# Reshaping a helical minibinder against a bacterial hxlR-type protein

The starting design is an 87-residue minibinder that lays its second and third helices against a bacterial HTH hxlR-type domain-containing protein. All structures and effects here are computed predictions, plausible but untested.

Target: MSEKKKLKQKHPPLKAATMVETIYGCKWSLTVYSLLREGINRPGEMVRSVEGLSTKVLNQCLRKNVDFGILDKKTYHETPPRVEYFVTSFGENFLKILDKIEELNAQIKL

Starting binder: GSSLSREELMEIIKRLRELFEMFKDKQLTALLSLFERAVNQNPNVSEESIKKVIKDIAELFLEANPPSSEEQREAKEEVREILKELQ

Predicted complex (target, then binder):
Amino acid sequence: MSEKKKLKQKHPPLKAATMVETIYGCKWSLTVYSLLREGINRPGEMVRSVEGLSTKVLNQCLRKNVDFGILDKKTYHETPPRVEYFVTSFGENFLKILDKIEELNAQIKL
Amino acid sequence: GSSLSREELMEIIKRLRELFEMFKDKQLTALLSLFERAVNQNPNVSEESIKKVIKDIAELFLEANPPSSEEQREAKEEVREILKELQ
């Protein structure tokens, strides 16, 4: 990605957020995955990239995704410490399936 | 491939959930439950689309869950037989 994109999203996507919240208890998980796909993997940058996302809500969401094995956290010992998040191998496969389920939901209008 | 009805596919989802629970695989069990809800809410989703997602979930399960007991080995064999039915 030659240029970082900024999401102007004020609220999580209603329908997809409901599906993911049922599994993880976090409405912003799909937004986080989208940011990671764009190479935005630091919490501070994520918060700045999404208008409706607070640091508290983001950290809760990241913790749940790490607990479920979708994401890994890496801490670099700098001053101040730098933290980055990455999708695991299991997470990549899990998210591919989730994408297919979302595609099925998009077909409802037909 | 066999011509499985929507009801038969939903029964397969329920059976896979039982088999996944033998491994305490909360993530894939939750994904099956999410998919079941999506199918129930979307009556126009084709059986072919349902089969493809079930196959993907079952394949991920087989990769993620090595068996540690004879009961778990038999459960994985049943998942493999289900995959054959979905071919």
């Amino acid at each position: 990605m030659s240029e970082k994109k900024k999401l102007k999203q004020k609220h999580p996507p209603l329908k997809a957020a409901t599906m993911v919240e049922t599994i993880y208890g976090c409405k912003w998980s799909l937004t986080v995955y989208s940011l990671l796909r764009e190479g935005i993997n630091r919490p501070g940058e994520m918060v700045r990239s999404v208008e409706g996302l607070s640091t508290k809500v983001l950290n809760q969401c990241l913790r749940k995704n790490v607990d479920f094995g979708i994401l890994d956290k890496k801490t670099y010992h700098e001053t101040p410490p730098r933290v980055e998040y990455f999708v695991t191998s299991f997470g990549e496969n899990f998210l591919k399936i989730l994408d297919k389920i979302e595609e099925l939901n998009a077909q409802i209008k037909l | 491939g066999s011509s499985l009805s929507r009801e038969e596919l939903m029964e397969i989802i329920k059976r896979l959930r039982e088999l996944f629970e033998m491994f305490k695989d909360k993530q894939l069990t939750a994904l099956l439950s999410l998919f079941e809800r999506a199918v129930n809410q979307n009556p126009n989703v084709s059986e072919e689309s349902i089969k493809k997602v079930i196959k993907d979930i079952a394949e991920l399960f087989l990769e993620a869950n090595p068996p540690s007991s004879e009961e778990q080995r038999e459960a994985k064999e049943e998942v493999r037989e289900i995959l054959k039915e979905l071919q």

Binder L28, L31, F35, I57 and L60 cover a hydrophobic stretch running from target F90 to L104. Binder A30 and L34 face target I23, and binder D56 forms a salt bridge with target K100. Each round modifies the template, meaning the best design so far.

## Helix 2 and the following loop

Round 1 is A30->F + A38->V. A30 rests on target I23, while A38 grazes target I101 and N105. In the model, the pair appears to enhance binding greatly and becomes the template. F30 keeps I23, V38 packs against I101 and N105, and binder S49 and V53 reach target L104 and I101. The larger hydrophobic side chains probably fill spare room, though their contributions can't be separated.

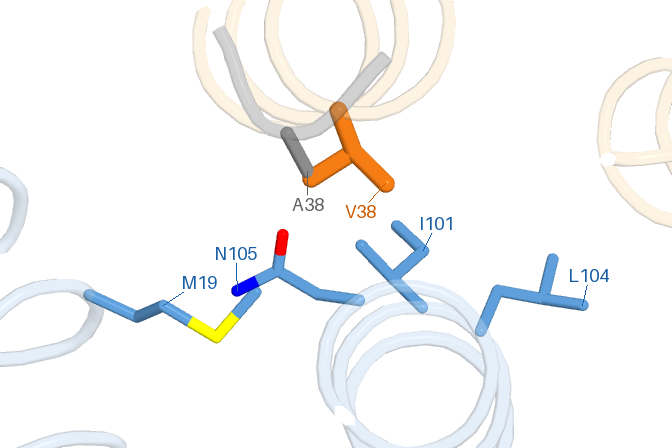
A38->V beside target I101 and N105, with the old side chain gray, the new one orange and target residues blue. Only one of the repeated predictions is pictured each time, with dashes for its possible hydrogen bonds; a bond that most other predictions lack is treated as absent in the text.

Round 2 is R37->E, at an arginine that only brushes target T22. The predicted affinity roughly equals the template's, so the template stands. E37 finds no lasting contact, which probably explains why reversing the charge matters so little.

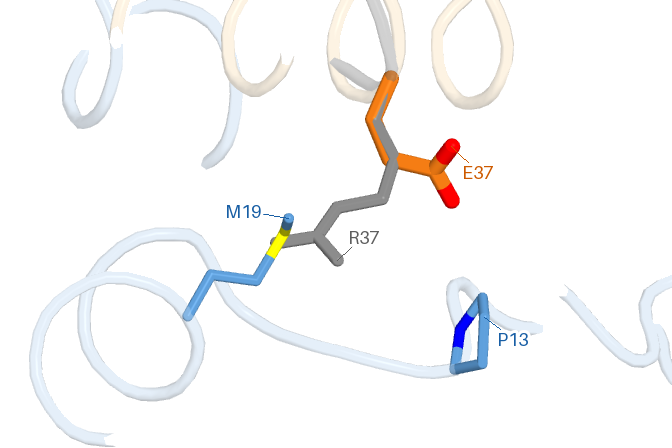
R37->E near target P13 and M19, with the old binder superposed on the new pose.

Round 3 is Q27->F + N42->W. Q27 hydrogen-bonds to the backbone of target F68 and leans on F68 and F90. N42 hydrogen-bonds to target N105 and touches I108. With the template as baseline, the pair lowers predicted affinity sharply. No reliable pose emerges, perhaps because bulky rings displace two hydrogen-bonding side chains.

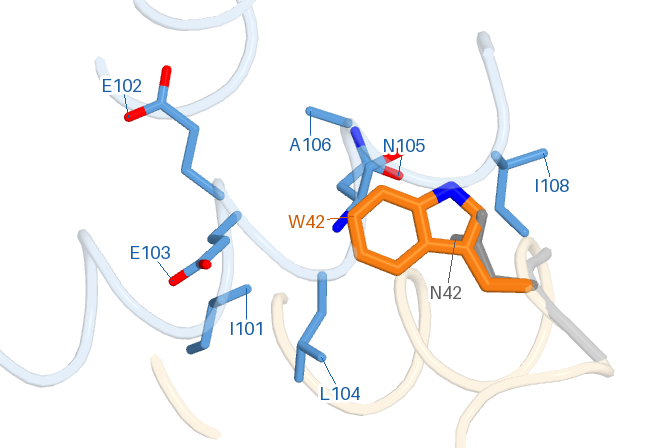
N42->W near target N105 and I108, superposed on the template's pose.

## The hydrophobic face of helices 2 and 3

Round 4 is L28->W + F30->N + L60->I. L28 touches target F90 and F94, F30 touches I23, and L60 spans F90, N93, F94 and I97. Relative to the template, the modelled interaction is much weaker, and the binder can't be placed with confidence. Extra bulk, new polarity or altered branching could each disturb this greasy surface.

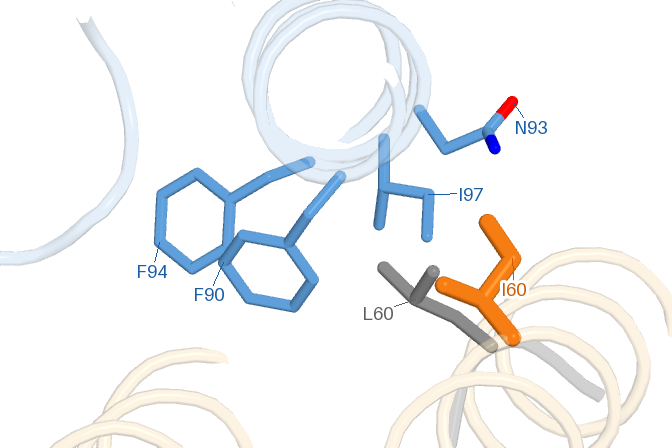
L60->I near target F90, N93, F94 and I97, superposed on the template's pose.

Round 5 is V38->D + V53->M + A64->E. Both valines contact target I101, V38 also meets N105, and A64 sits on F90. Carrying these, the binder is expected to attach far less firmly. D38 trades I101 for target L104, M53 adds K100, and E64 stays on F90. Carboxylates probably pay for shedding water beside hydrophobic residues.

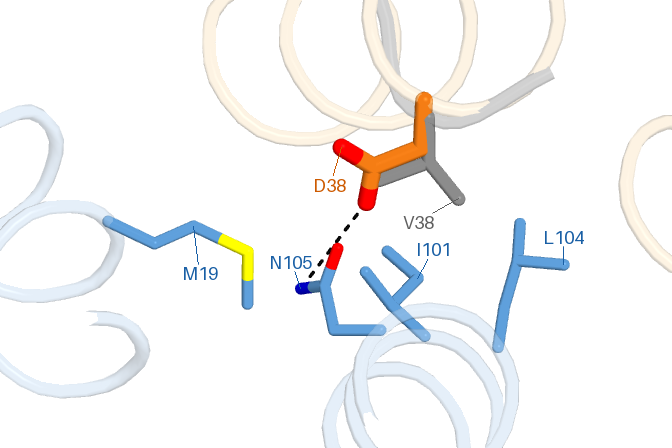
V38->D among target I101, L104 and N105.

Round 6 is L28->I + I57->D. L28 lies against target F90 and F94, and I57 against I97. The pair appears to impair modelled binding severely, leaving no dependable pose. I would suspect the charge facing I97, though the change at 28 may contribute.

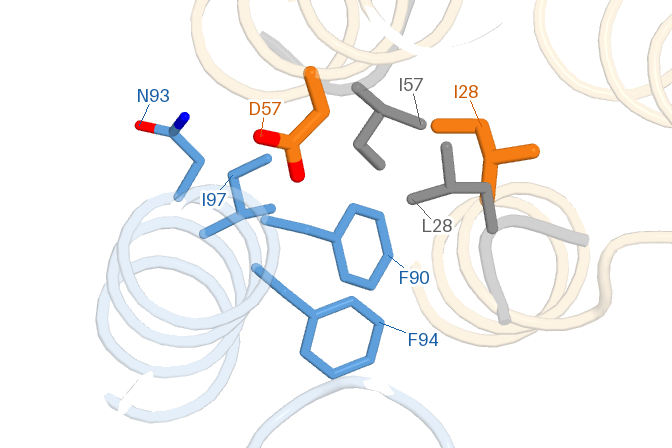
I57->D + L28->I near target F90, F94 and I97, superposed on the template's pose.

## The two ends of helix 2

Round 7 is Q27->E + Q41->M. Q27 has its hydrogen bond to target F68, while Q41 skims target N105. The predicted affinity trails the template's. E27 packs among target F68, F90 and F94 without that bond, and M41 reaches I108. A charge among aromatic rings is a plausible cost.

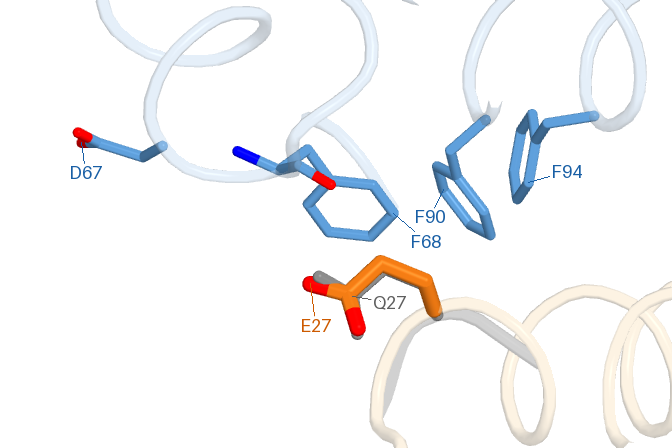
Q27->E beside target D67, F68, F90 and F94.

Round 8 is N44->S, at a loop residue that just reaches target I108. It keeps predicted affinity near baseline and isn't adopted. S44 makes the same glancing contact, suggesting a peripheral position.

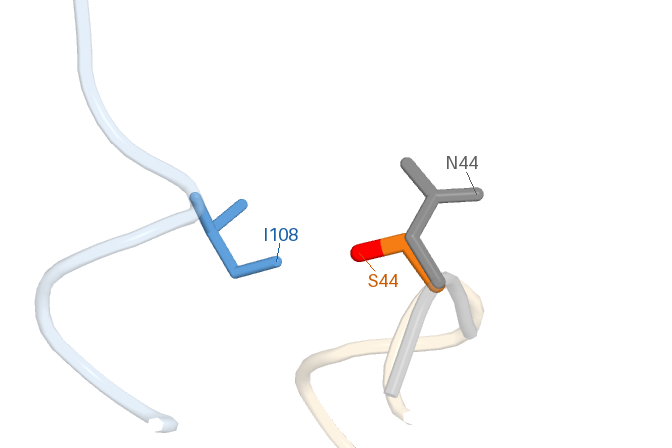
N44->S near target I108.

Round 9 is Q27->P + S49->Q. Q27 again starts bonded to target F68, and S49 touches target L104. The pair makes the computed interaction stronger and becomes the template. P27 nestles against target F68, F90 and F94, and Q49 keeps L104. Binder L31 gains target L98, while binder F35 loses L104. The hydrogen bond looks dispensable, and a compact nonpolar ring may suit this spot, although Q49 could share the credit.

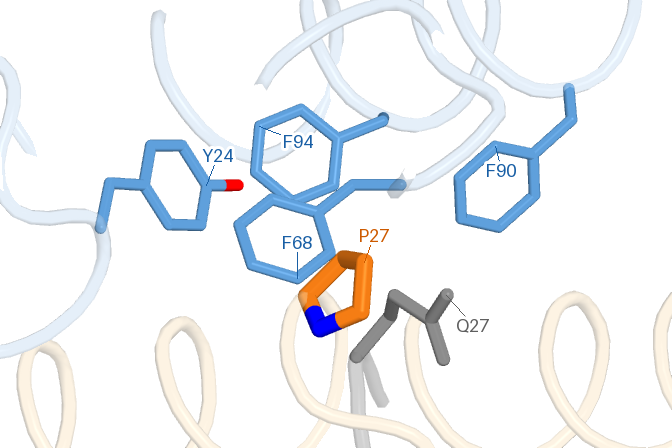
Q27->P among target Y24, F68, F90 and F94.

## The edge facing target M19 and N105

Round 10 is R37->V + Q41->L + N42->W. R37 and Q41 lightly touch target M19 and N105 respectively, and N42 hydrogen-bonds to N105. With these, the binder is predicted to hold far less firmly, and its pose is uncertain. W42 also featured in round 3, making it a suspect, but it is never tested alone.

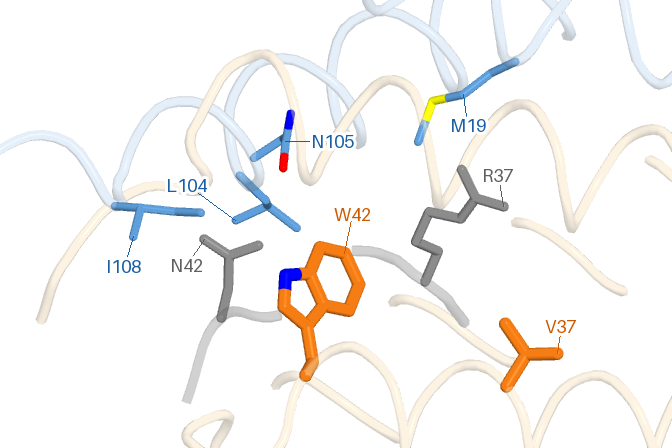
N42->W + R37->V near target M19, N105 and I108, superposed on the template's pose.

Round 11 is K26->Y + L34->R + A64->S. K26 touches target F68, L34 touches M19 and I101, and A64 touches F90. Modelled binding appears essentially unaffected, so the template stays. Y26 and S64 keep their partners, R34 swaps I101 for a salt bridge with target E102, and binder F30 gains target L98. Gains and losses may simply cancel.

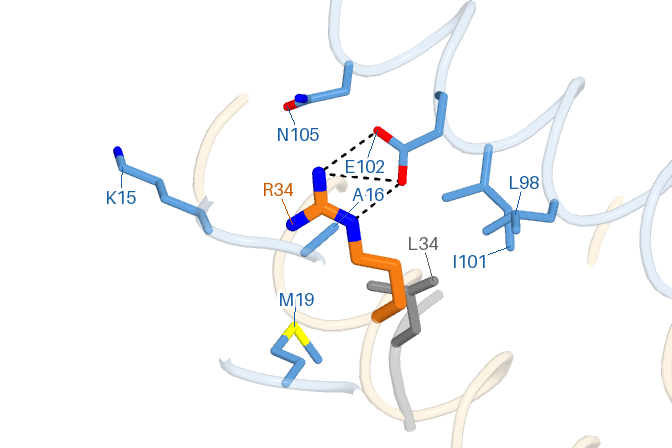
L34->R near target M19, I101 and E102.

Round 12 is L34->R + R37->E + Q41->E. L34 sits on target M19 and I101, while R37 and Q41 graze M19 and N105. The predicted affinity exceeds the template's, and all three carry forward. R34 touches target A16 and pairs with E102, E37 packs on K15 and M19, and E41 forms a salt bridge with K15. Binder K26, P27 and F30 add target I23, I70 and L30 respectively. Neither R34 nor E37 came with a gain earlier, so the benefit probably comes from E41 or the combined charge pattern.

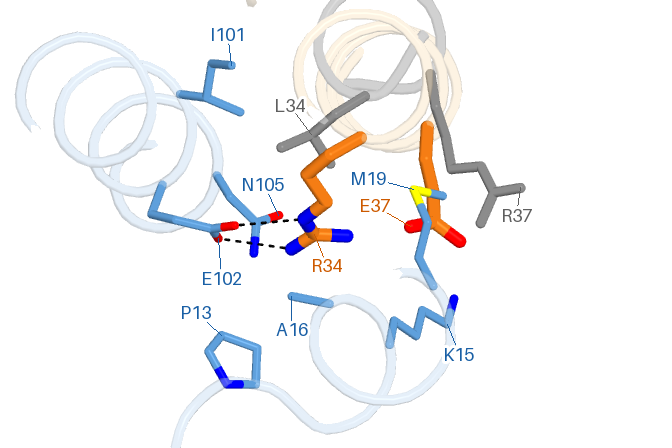
L34->R + R37->E near target K15, A16, M19 and E102.

## Helix 2 and the aromatic cluster

Round 13 is P27->M, where proline contacts target F68, I70, F90 and F94. Against the template, it lowers predicted affinity. M27 keeps all four and adds target Y24, but binder K26 loses I23 and F68, and binder F30 loses target V20. The longer side chain probably nudges its neighbours out of place.

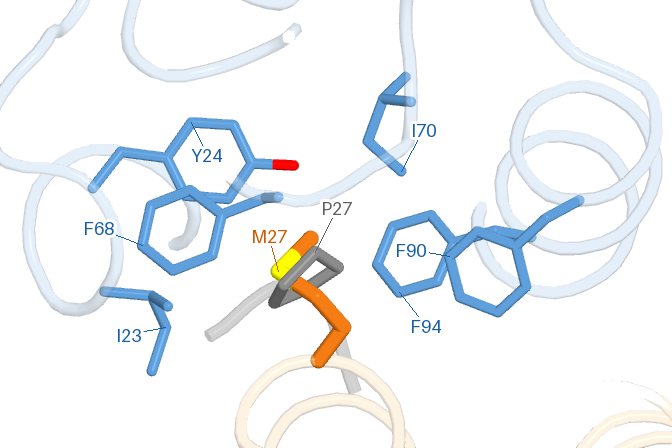
P27->M among target Y24, F68, I70, F90 and F94.

Round 14 is T29->F + L31->F + Q49->A. T29 brushes target I23, L31 nests among F94, I97, L98 and I101, and Q49 touches L104. The modelled interaction becomes much weaker, with no trustworthy pose. Crowding at the well-enclosed position 31 is one possible cause.

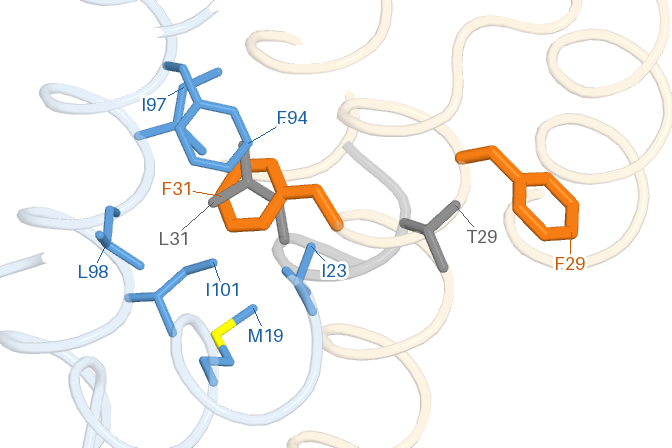
L31->F + T29->F near target I23, F94 and I97, superposed on the template's pose.

Round 15 is L32->A, at a residue with no consistent target contact. Carrying it, the binder is expected to attach more firmly, and this becomes the template. A32 makes no steady contact either, but binder T29 and R34 gain target I23 and M19, while binder L28 leaves F90. The contacts don't explain the gain directly, though the helix may settle differently.

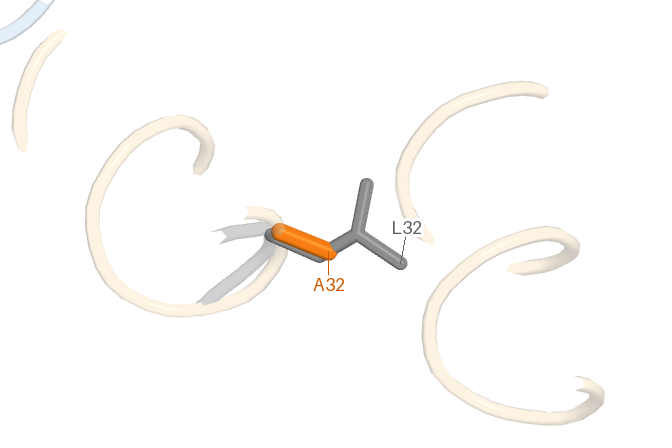
L32->A, with no target residue close enough to draw.

## The charged rim and its neighbours

Round 16 is P27->F + E41->K + L60->D. P27 fills the aromatic cluster, E41 pairs with target K15, and L60 covers target F90, N93, F94 and I97. The set appears to impair predicted binding badly. F27 retains only I70 and F94, K41 loses contact, and D60 is left with a hydrogen bond to N93. Binder K26 also lets go of target I23 and Y24. Lost packing and like charges at K15 probably both contribute.

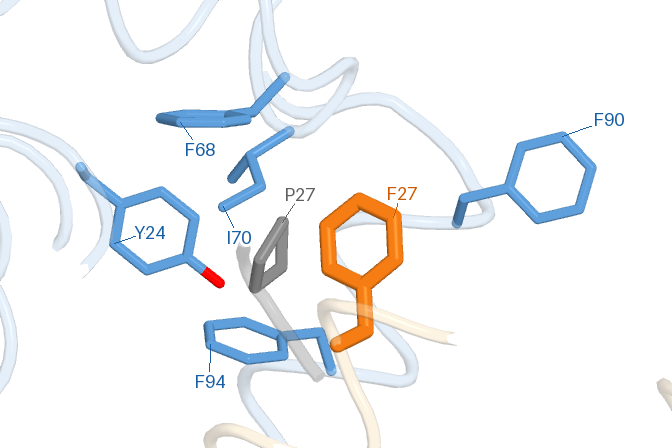
P27->F beside target F68, I70, F90 and F94.

Round 17 is R34->W + D56->Y. R34 touches target A16 and M19 and pairs with E102, while D56 touches I97 and pairs with K100. The computed affinity falls far below the template's, and no convincing pose remains. Replacing both salt-bridging residues with large rings likely costs charge pairing and fit.

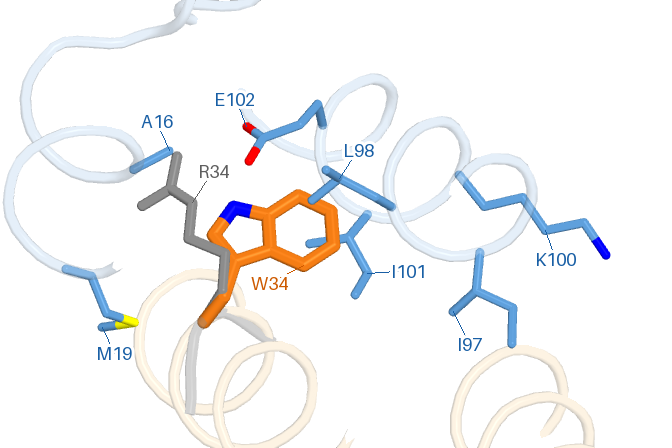
R34->W near target A16, M19 and E102, superposed on the template's pose.

## What this target wants

The best design comes from round 15 and carries Q27->P + A30->F + L32->A + L34->R + R37->E + A38->V + Q41->E + S49->Q. It is predicted to bind far better than the start, with a confidently modelled interface.

Final binder: GSSLSREELMEIIKRLRELFEMFKDKPLTFLASRFEEVVNENPNVSEEQIKKVIKDIAELFLEANPPSSEEQREAKEEVREILKELQ

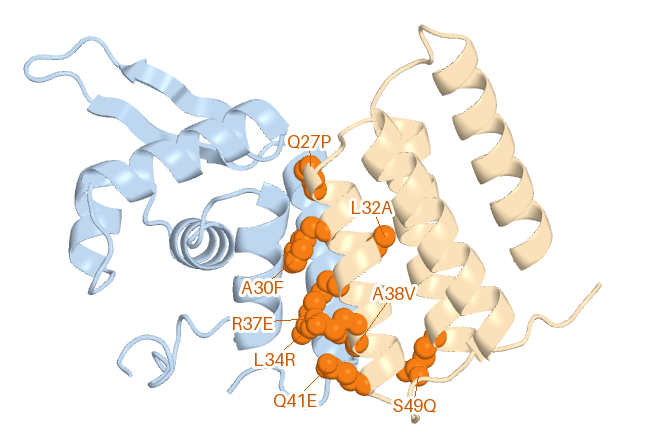
The final complex, with the target pale blue, the binder pale orange and changed side chains as orange spheres.

The predictions favor a closely fitted hydrophobic centre. Binder P27 fits the cluster around target F68 and F90, and F30 spans target M19, V20, I23, L30, F94 and L98. Aliphatic side chains at binder positions 31, 38, 53, 57 and 60 cover the stretch from target F90 to L104. Away from the contact surface, alanine is preferred over leucine at 32.

At the rim, they favor complementary polar partners: binder R34 for target E102, E41 (with E37 alongside) for K15, D56 for K100 and N42 for N105.

They disfavor methionine in place of P27 and, from combined substitutions only, carboxylates at 27, 38, 57 or 60, lysine at 41, and large rings at 27, 28, 31, 34, 42 or 56.